Student: The target is baculoviral IAP repeat-containing protein 5, or survivin: MGAPSLPRAWQLYLKEHRVSTFKNWPFVNGCSCTPERMAEAGFIHCPTENEPDLAQCFFCFKELEGWEPDDNPIEEHKKHSSGCAFLSVKKQFEELTLSEFLKLDKERAKNKIAKETNSKQKEFEETAAKVRQAMEQLAALE

The starting design is a 66-residue minibinder: LARVMEMFGEGYSKLNERQQAKAEEYLPPAVFKAADYEYESEEDPEKAFLKTSNDIFAKVIEEDNQ

Co-folded model of the target and the binder:
């Protein structure tokens, strides 16, 4: 009952809620990347029509796909996002002090902002390149 | 942490989905402020956090009633 009464982002600090995101996940008994092991590593299942095995870390927002049965989720997470602070957390959510939780969630929010900022920066750079090209073409016509 | 989250959740759960989404827009600035506030030796950080949270809930309810 406790976790459903919290914001979605805070619910995902609980492993059981991360596990519940895995629907139609193909790697079950006998695999290294089962939903439980994926969730233990911080991942949630974010399937799309084109990327049915897309998983995203709830904390650093790194997205990974192309999972194989023998993949180790914790090692894949470290490999592709070595700076993720969630990988360093050794306490269960309930064992955190308010101060520890707030510092973690500040880091999570900064990670989300950084991801959104990088996406907008990329869009801006692409738009600026198109505008520069258009201006050069107009100048050549004169 | 469990008790603080339970008290937060009591207020948060009284909001409808639209109000919850709006409250979530106000949460990151409050988290940043609360995290930094502990660097300034606040005597009762849990009370301060819950007060700020309740102020957010009241704000989104008031905005919805306009």
């Amino acid at each position: 009952m406790g976790a459903p009464s919290l914001p979605r982002a805070w619910q995902l600090y609980l492993k059981e809620h991360r596990v519940s995101t895995f629907k139609n996940w193909p790697f079950v008994n006998g695999c290294s990347c089962t939903p439980e092991r994926m969730a233990e590593a911080g991942f949630i299942h974010c399937p799309t029509e084109n990327e049915p095995d897309l998983a995203q870390c709830f904390f650093c927002f790194k997205e990974l796909e192309g999972w194989e049965p023998d993949d180790n989720p914790i090692e894949e997470h470290k490999k592709h996002s070595s700076g993720c602070a969630f990988l360093s957390v050794k306490k269960q959510f309930e064992e955190l002090t308010l101060s520890e939780f707030l510092k973690l969630d500040k880091e999570r929010a900064k990670n989300k902002i950084a991801k959104e900022t990088n996406s907008k920066q990329k869009e801006f750079e692409e738009t600026a390149a198109k505008v520069r090209q258009a201006m050069e073409q107009l100048a050549a016509l004169e | 942490l469990a008790r603080v989250m339970e008290m937060f959740g009591e207020g948060y759960s009284k909001l409808n989905e639209r109000q919850q989404a709006k409250a979530e827009e106000y949460l990151p600035p409050a988290v940043f402020k609360a995290a930094d506030y502990e660097y300034e030796s606040e005597e009762d950080p849990e009370k301060a956090f819950l007060k700020t949270s309740n102020d957010i809930f009241a704000k989104v309810i008031e905005e919805d009633n306009q």

What does the site look like?

Tutor: Every structure and effect on binding here is a computational prediction rather than a measurement. The site is mostly hydrophobic. Binder Leu1 lies against target Phe93, Leu96, Leu98 and Phe101, while the binder's first helix covers target Leu6, Pro7 and Trp10. Its second helix follows the target helix from Leu102 to Lys110, with a salt bridge from binder Asp36 to target Lys106. Its third meets target Leu98 and Leu102.

Student: Does the mutant with leucine 1 to methionine and phenylalanine 49 to isoleucine bind less well than the start?

Tutor: Yes, it is predicted to bind far less well. Originally, binder Leu1 sits in the patch around target Phe93, and binder Phe49, on the third helix, covers target Leu98 and Leu102. The mutant cannot be placed reliably, so contacts cannot show which mutation is responsible.

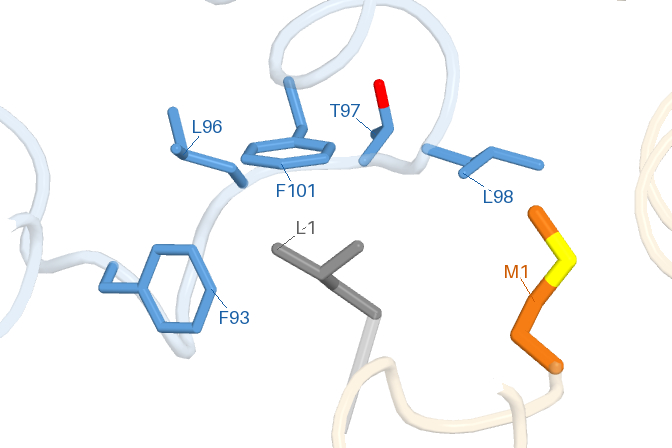
Leucine 1 to methionine, overlaid on the earlier pose, with the old side chain gray, the new one orange, and target Phe93, Leu96, Thr97, Leu98 and Phe101 blue. Only one of the repeated predictions is pictured each time, with dashes for its possible hydrogen bonds; the text goes by what most predictions agree on, which may be fewer bonds.

Student: Any binding penalty from glycine 9 to alanine with glutamate 38 to tryptophan?

Tutor: None is predicted, and no bonus either. On the binder's first helix, Gly9 grazes target Ser5 and Leu6, and alanine's methyl group rests against Ser5. Binder loop position 38 has no lasting target contact with either side chain. Neither mutation is kept.

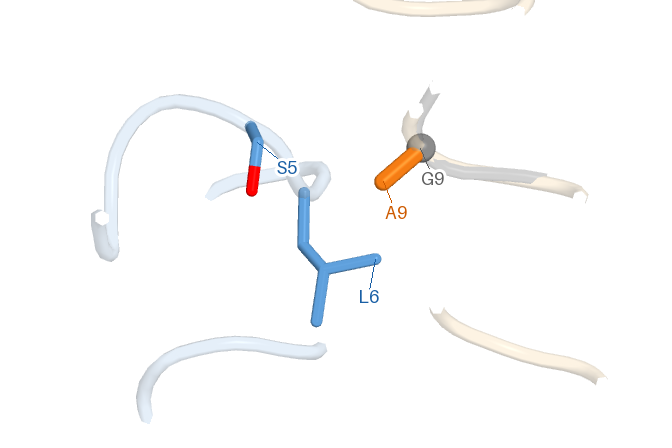
Glycine 9 to alanine, beside target Ser5 and Leu6.

Student: What do tyrosine 12 to phenylalanine and phenylalanine 49 to glutamine together do to affinity?

Tutor: They lower predicted affinity, leaving the binder's placement uncertain. Binder Tyr12, which lies against target Leu6 and Pro7, loses its hydroxyl, and the ring covering target Leu98 and Leu102 becomes a polar amide. Glutamine seems a poor partner for leucines, but the effects are not separated.

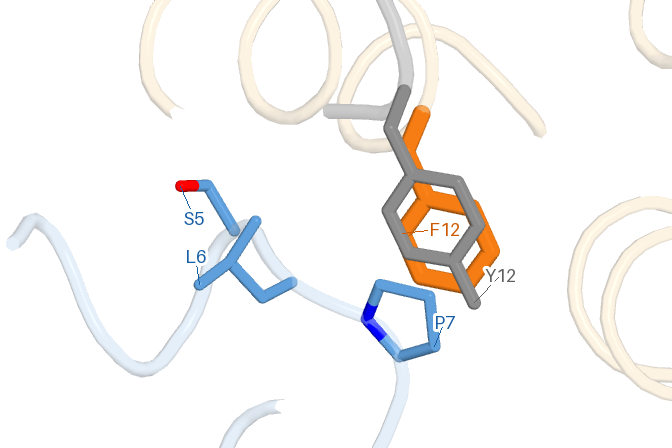
Tyrosine 12 to phenylalanine, near target Ser5, Leu6 and Pro7.

Student: How does phenylalanine 8 to valine, with alanine 34 to isoleucine, alter the interaction?

Tutor: The predicted interaction is diminished, and no dependable arrangement emerges. Binder Phe8 spans target Leu6, Pro7 and Trp10, whereas binder Ala34 only brushes target Leu102. Valine may be too short to replace the ring, though the isoleucine could also contribute.

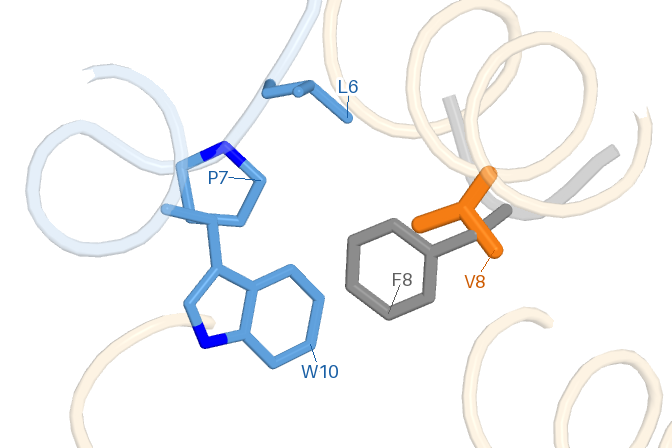
Phenylalanine 8 to valine, with target Leu6, Pro7 and Trp10.

Student: Does the leucine 1 to tyrosine mutant bind less well?

Tutor: Yes, less well in the prediction, so the start remains the best design so far. Tyrosine's bulky, polar-tipped ring may not fit where leucine sits among target Phe93, Leu96, Leu98 and Phe101, although there is no trustworthy pose to confirm that.

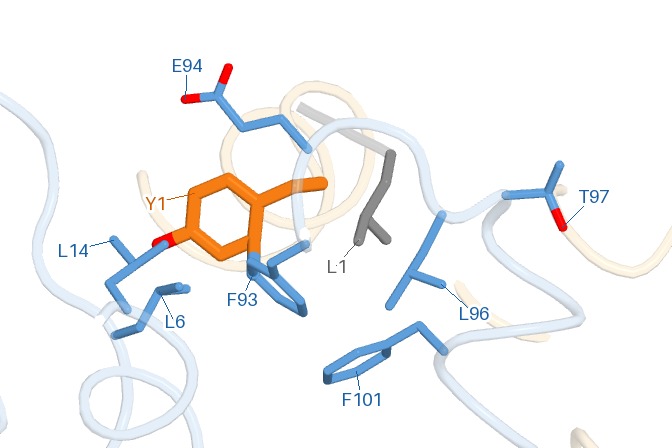
Leucine 1 to tyrosine, among target residues including Phe93, Glu94, Leu96 and Phe101.

Student: Any penalty from leucine 1 to methionine alone?

Tutor: None; it is a predicted bonus, and this becomes the best design so far. Binder Met1 keeps leucine's partners and adds target Thr97, although binder Met5 loses target Leu6. A flexible, unbranched chain probably fits this patch more closely. This also points to isoleucine at binder position 49 as the liability in the first mutant.

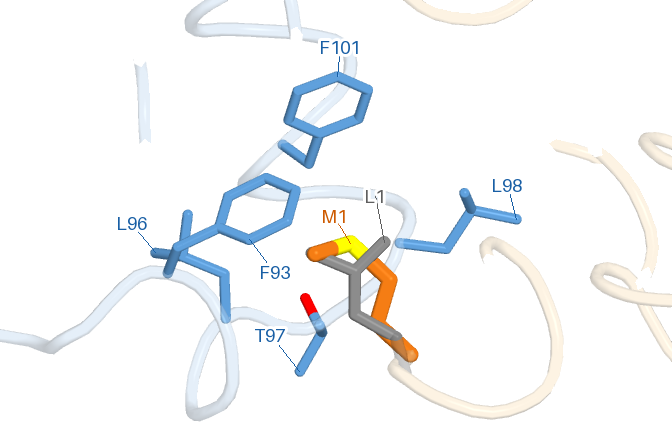
Leucine 1 to methionine, with target Phe93, Leu96, Thr97, Leu98 and Phe101.

Student: With Met1 carried forward, what does tyrosine 12 to isoleucine do to affinity?

Tutor: It lowers computed affinity sharply. Binder Tyr12 lies across target Ser5, Leu6 and Pro7 in the best design so far, and the mutant has no convincing bound position. A shorter, branched chain probably cannot replace that flat surface.

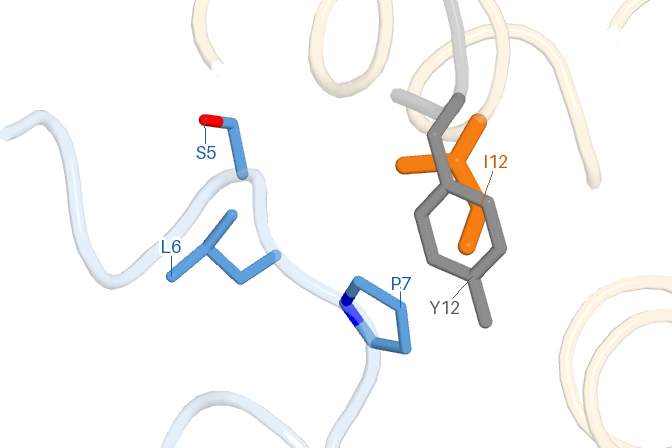
Tyrosine 12 to isoleucine, beside target Ser5, Leu6 and Pro7.

Student: How does phenylalanine 32 to leucine alter the interaction?

Tutor: It weakens the modelled interaction. From the binder's second helix, Phe32 reaches target Lys106, Ala109 and Lys110, while leucine retains only Lys106. Lysine has a long hydrocarbon stem beneath its charge, and the ring appears to cover those stems and the alanine more fully.

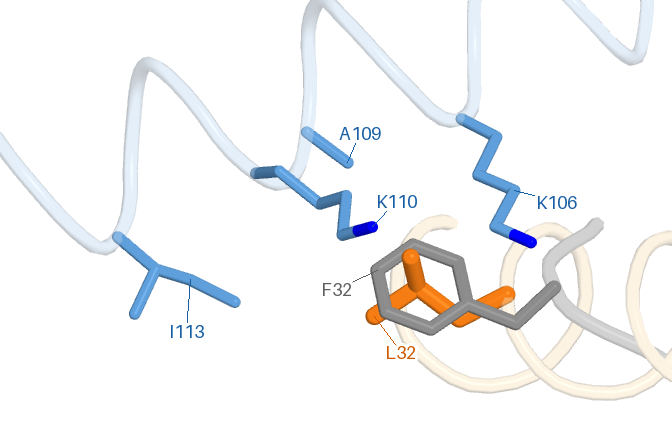
Phenylalanine 32 to leucine, with target Lys106, Ala109, Lys110 and Ile113.

Student: Does the phenylalanine 8 to tryptophan mutant bind less well than the best design so far?

Tutor: Yes, it is expected to bind less well. Both rings meet target Leu6, Pro7 and Trp10, so the contacts do not explain the loss.

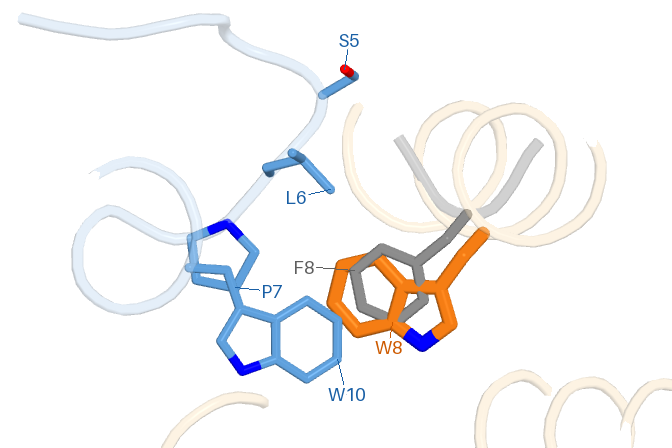
Phenylalanine 8 to tryptophan, near target Ser5, Leu6, Pro7 and Trp10.

Student: Is there a penalty for tyrosine 12 to leucine?

Tutor: Yes, a large predicted penalty. Leucine holds target Pro7 but gives up Ser5 and Leu6, and elsewhere binder Phe32 loses target Lys110. Together with the isoleucine result, this suggests that hydrophobicity alone is insufficient here and that tyrosine's reach or shape matters.

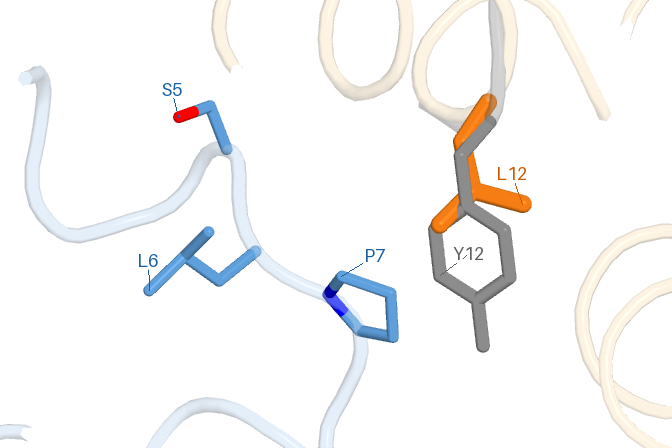
Tyrosine 12 to leucine, with target Ser5, Leu6 and Pro7.

Student: What does phenylalanine 49 to methionine do to affinity?

Tutor: Predicted affinity falls steeply. In the best design so far, binder Phe49 bridges target Trp10, Leu98 and Leu102; methionine keeps only Trp10. Binder Val31 also loses target Leu102, while binder Ala34 gains it and binder Leu27 gains target Pro7. The rigid ring probably fills a broad hydrophobic space that a slender chain cannot.

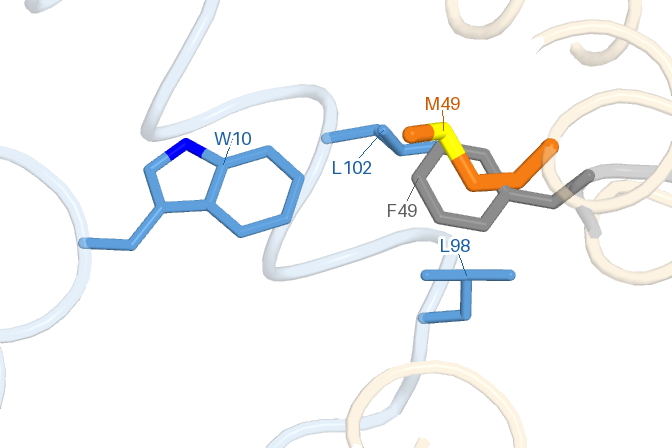
Phenylalanine 49 to methionine, beside target Trp10, Leu98 and Leu102.

Student: How do alanine 34 to leucine and tyrosine 39 to phenylalanine together alter the interaction?

Tutor: The predicted interaction is greatly enhanced, and both join Met1 in the best design so far. The contacts do not explain it: binder position 34, on the second helix, only skims target Leu102 before and after, and binder loop position 39 loses its faint contact with that residue. The more hydrophobic pair might steady the binder's own fold, but neither mutation can be credited alone.

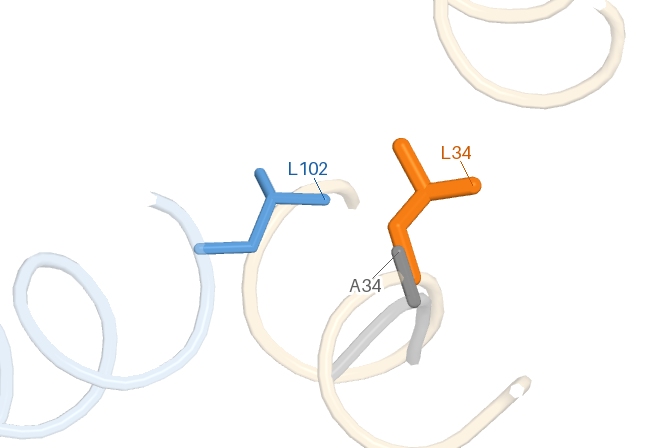
Alanine 34 to leucine, near target Leu102.

Student: Does the methionine 5 to leucine mutant bind less well than that design?

Tutor: No, it is predicted to bind about as well, and Met5 stays. This first-helix position keeps target Trp10 and trades target Phe101 for Phe93, while binder Val4 loses target Leu98. Exchanging one aromatic neighbour for another may roughly balance out.

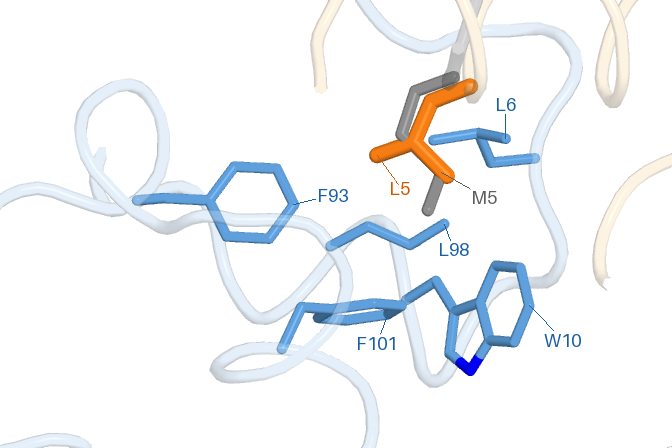
Methionine 5 to leucine, among target Leu6, Trp10, Phe93, Leu98 and Phe101.

Student: Any penalty from phenylalanine 32 to tyrosine with phenylalanine 49 to isoleucine?

Tutor: Yes, a heavy computed penalty. Binder Tyr32 gains hydrogen bonds to target Asp105, including its backbone, but loses target Lys110. Binder Ile49 keeps target Leu98 while losing Trp10 and Leu102. The binder shifts, and among other rearrangements its Met1 leaves target Leu98 and its Met5 leaves target Trp10. The new bonds apparently cannot offset the disturbed packing, though either mutation could contribute to the loss.

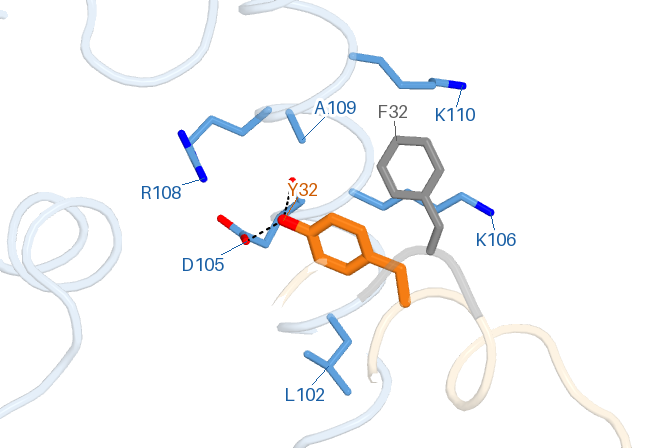
Phenylalanine 32 to tyrosine, with target residues including Asp105, Lys106, Ala109 and Lys110.

Student: What do alanine 2 to serine and proline 45 to alanine together do to affinity?

Tutor: They raise predicted affinity, and both are carried forward. Binder Ser2 gains a glancing contact with target Glu94, and binder Ala45 brushes target Ser99 as well as Leu98. More notably, binder Glu42 now settles against target Thr97 and Leu98 and hydrogen-bonds to the Leu98 backbone. Removing a rigid proline may let the third helix adjust, but that mutation is not tested alone.

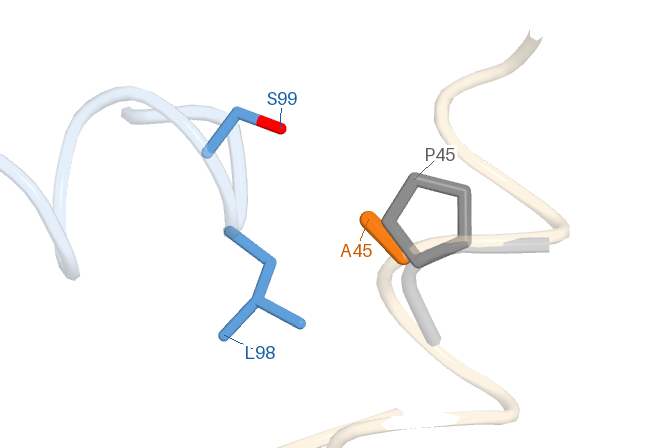
Proline 45 to alanine, beside target Leu98 and Ser99.

Student: How does glycine 9 to glutamine, with alanine 35 to lysine, alter the interaction?

Tutor: The modelled interaction is greatly diminished. Binder Gln9 reaches target Met1, Ser5 and Leu6, where glycine only grazes Ser5. Binder Lys35 keeps target Lys106 but trades Leu102 for Lys103, bringing positive charges together. Despite new hydrogen bonds elsewhere, binder Met5 and Leu27 lose target Trp10, and binder Val31 loses target Leu102. Either longer side chain might wedge the hydrophobic surfaces apart.

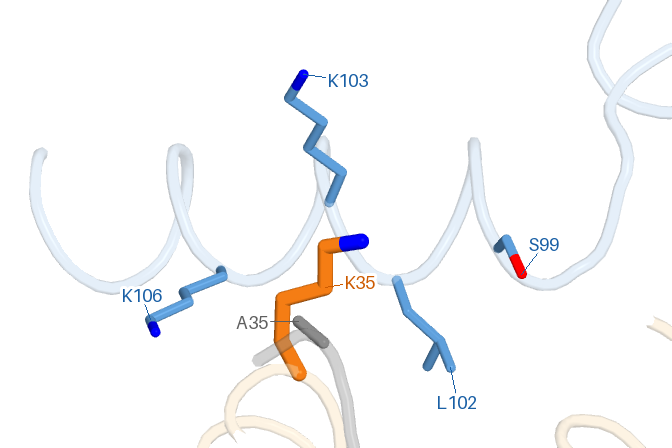
Alanine 35 to lysine, with target Ser99, Leu102, Lys103 and Lys106.

Student: Does the mutant with phenylalanine 8 to tryptophan and tyrosine 12 to methionine bind less well?

Tutor: Yes, far less well by prediction. Both original rings meet target Leu6 and Pro7, with binder Phe8 also reaching target Trp10. Now binder Trp8 keeps only target Pro7, and binder Met12 has no stable partner. Binder Glu24 gains a hydrogen bond to the backbone of target Arg8, but binder Met5 and Val31 lose contacts. The result agrees with the single mutations at positions 8 and 12.

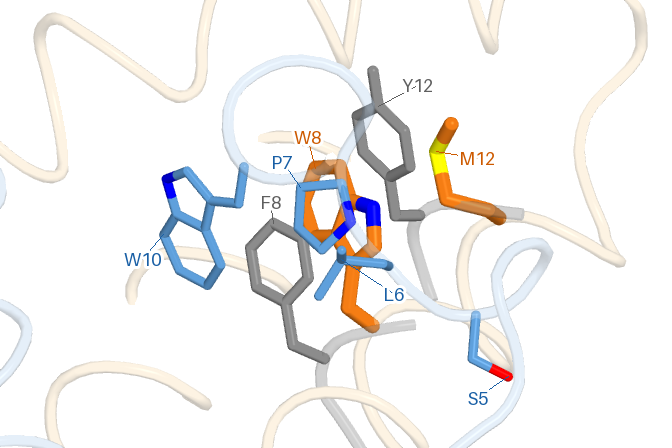
Phenylalanine 8 to tryptophan and tyrosine 12 to methionine, near target Ser5, Leu6, Pro7 and Trp10.

Student: Which design is best overall?

Tutor: The binder carrying Met1, Ser2, Leu34, Phe39 and Ala45, which has a confidently modelled interface and is predicted to bind far better than the start: MSRVMEMFGEGYSKLNERQQAKAEEYLPPAVFKLADYEFESEEDAEKAFLKTSNDIFAKVIEEDNQ

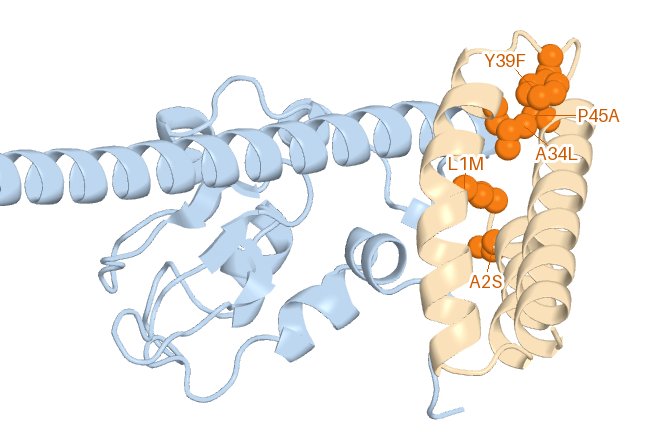
The final complex, with the target pale blue, the binder pale orange and side chains that differ from the start as orange spheres.

Student: What does this target want from a binder?

Tutor: The predictions favor a hydrophobic face built around aromatic rings. Binder Phe8 and Tyr12 cover target Leu6 and Pro7, binder Phe49 bridges target Trp10, Leu98 and Leu102, and binder Phe32 spans target Lys106, Ala109 and Lys110. On the binder, flexible methionine is preferred at position 1, and methionine or leucine serves at 5. Leu34 with Phe39, and Ser2 with Ala45, are favored as pairs despite little direct contact. Acidic side chains supply polar links, from binder Asp36 to target Lys106 and from binder Glu42 to target Ser99 and the Leu98 backbone.

The predictions argue against replacing those rings with nonaromatic chains, putting tyrosine at binder position 1 or tryptophan at 8, and placing long polar residues at 9 and 35 together. They favor preserving the packing around target Trp10 and Leu102 over gaining hydrogen bonds at its expense.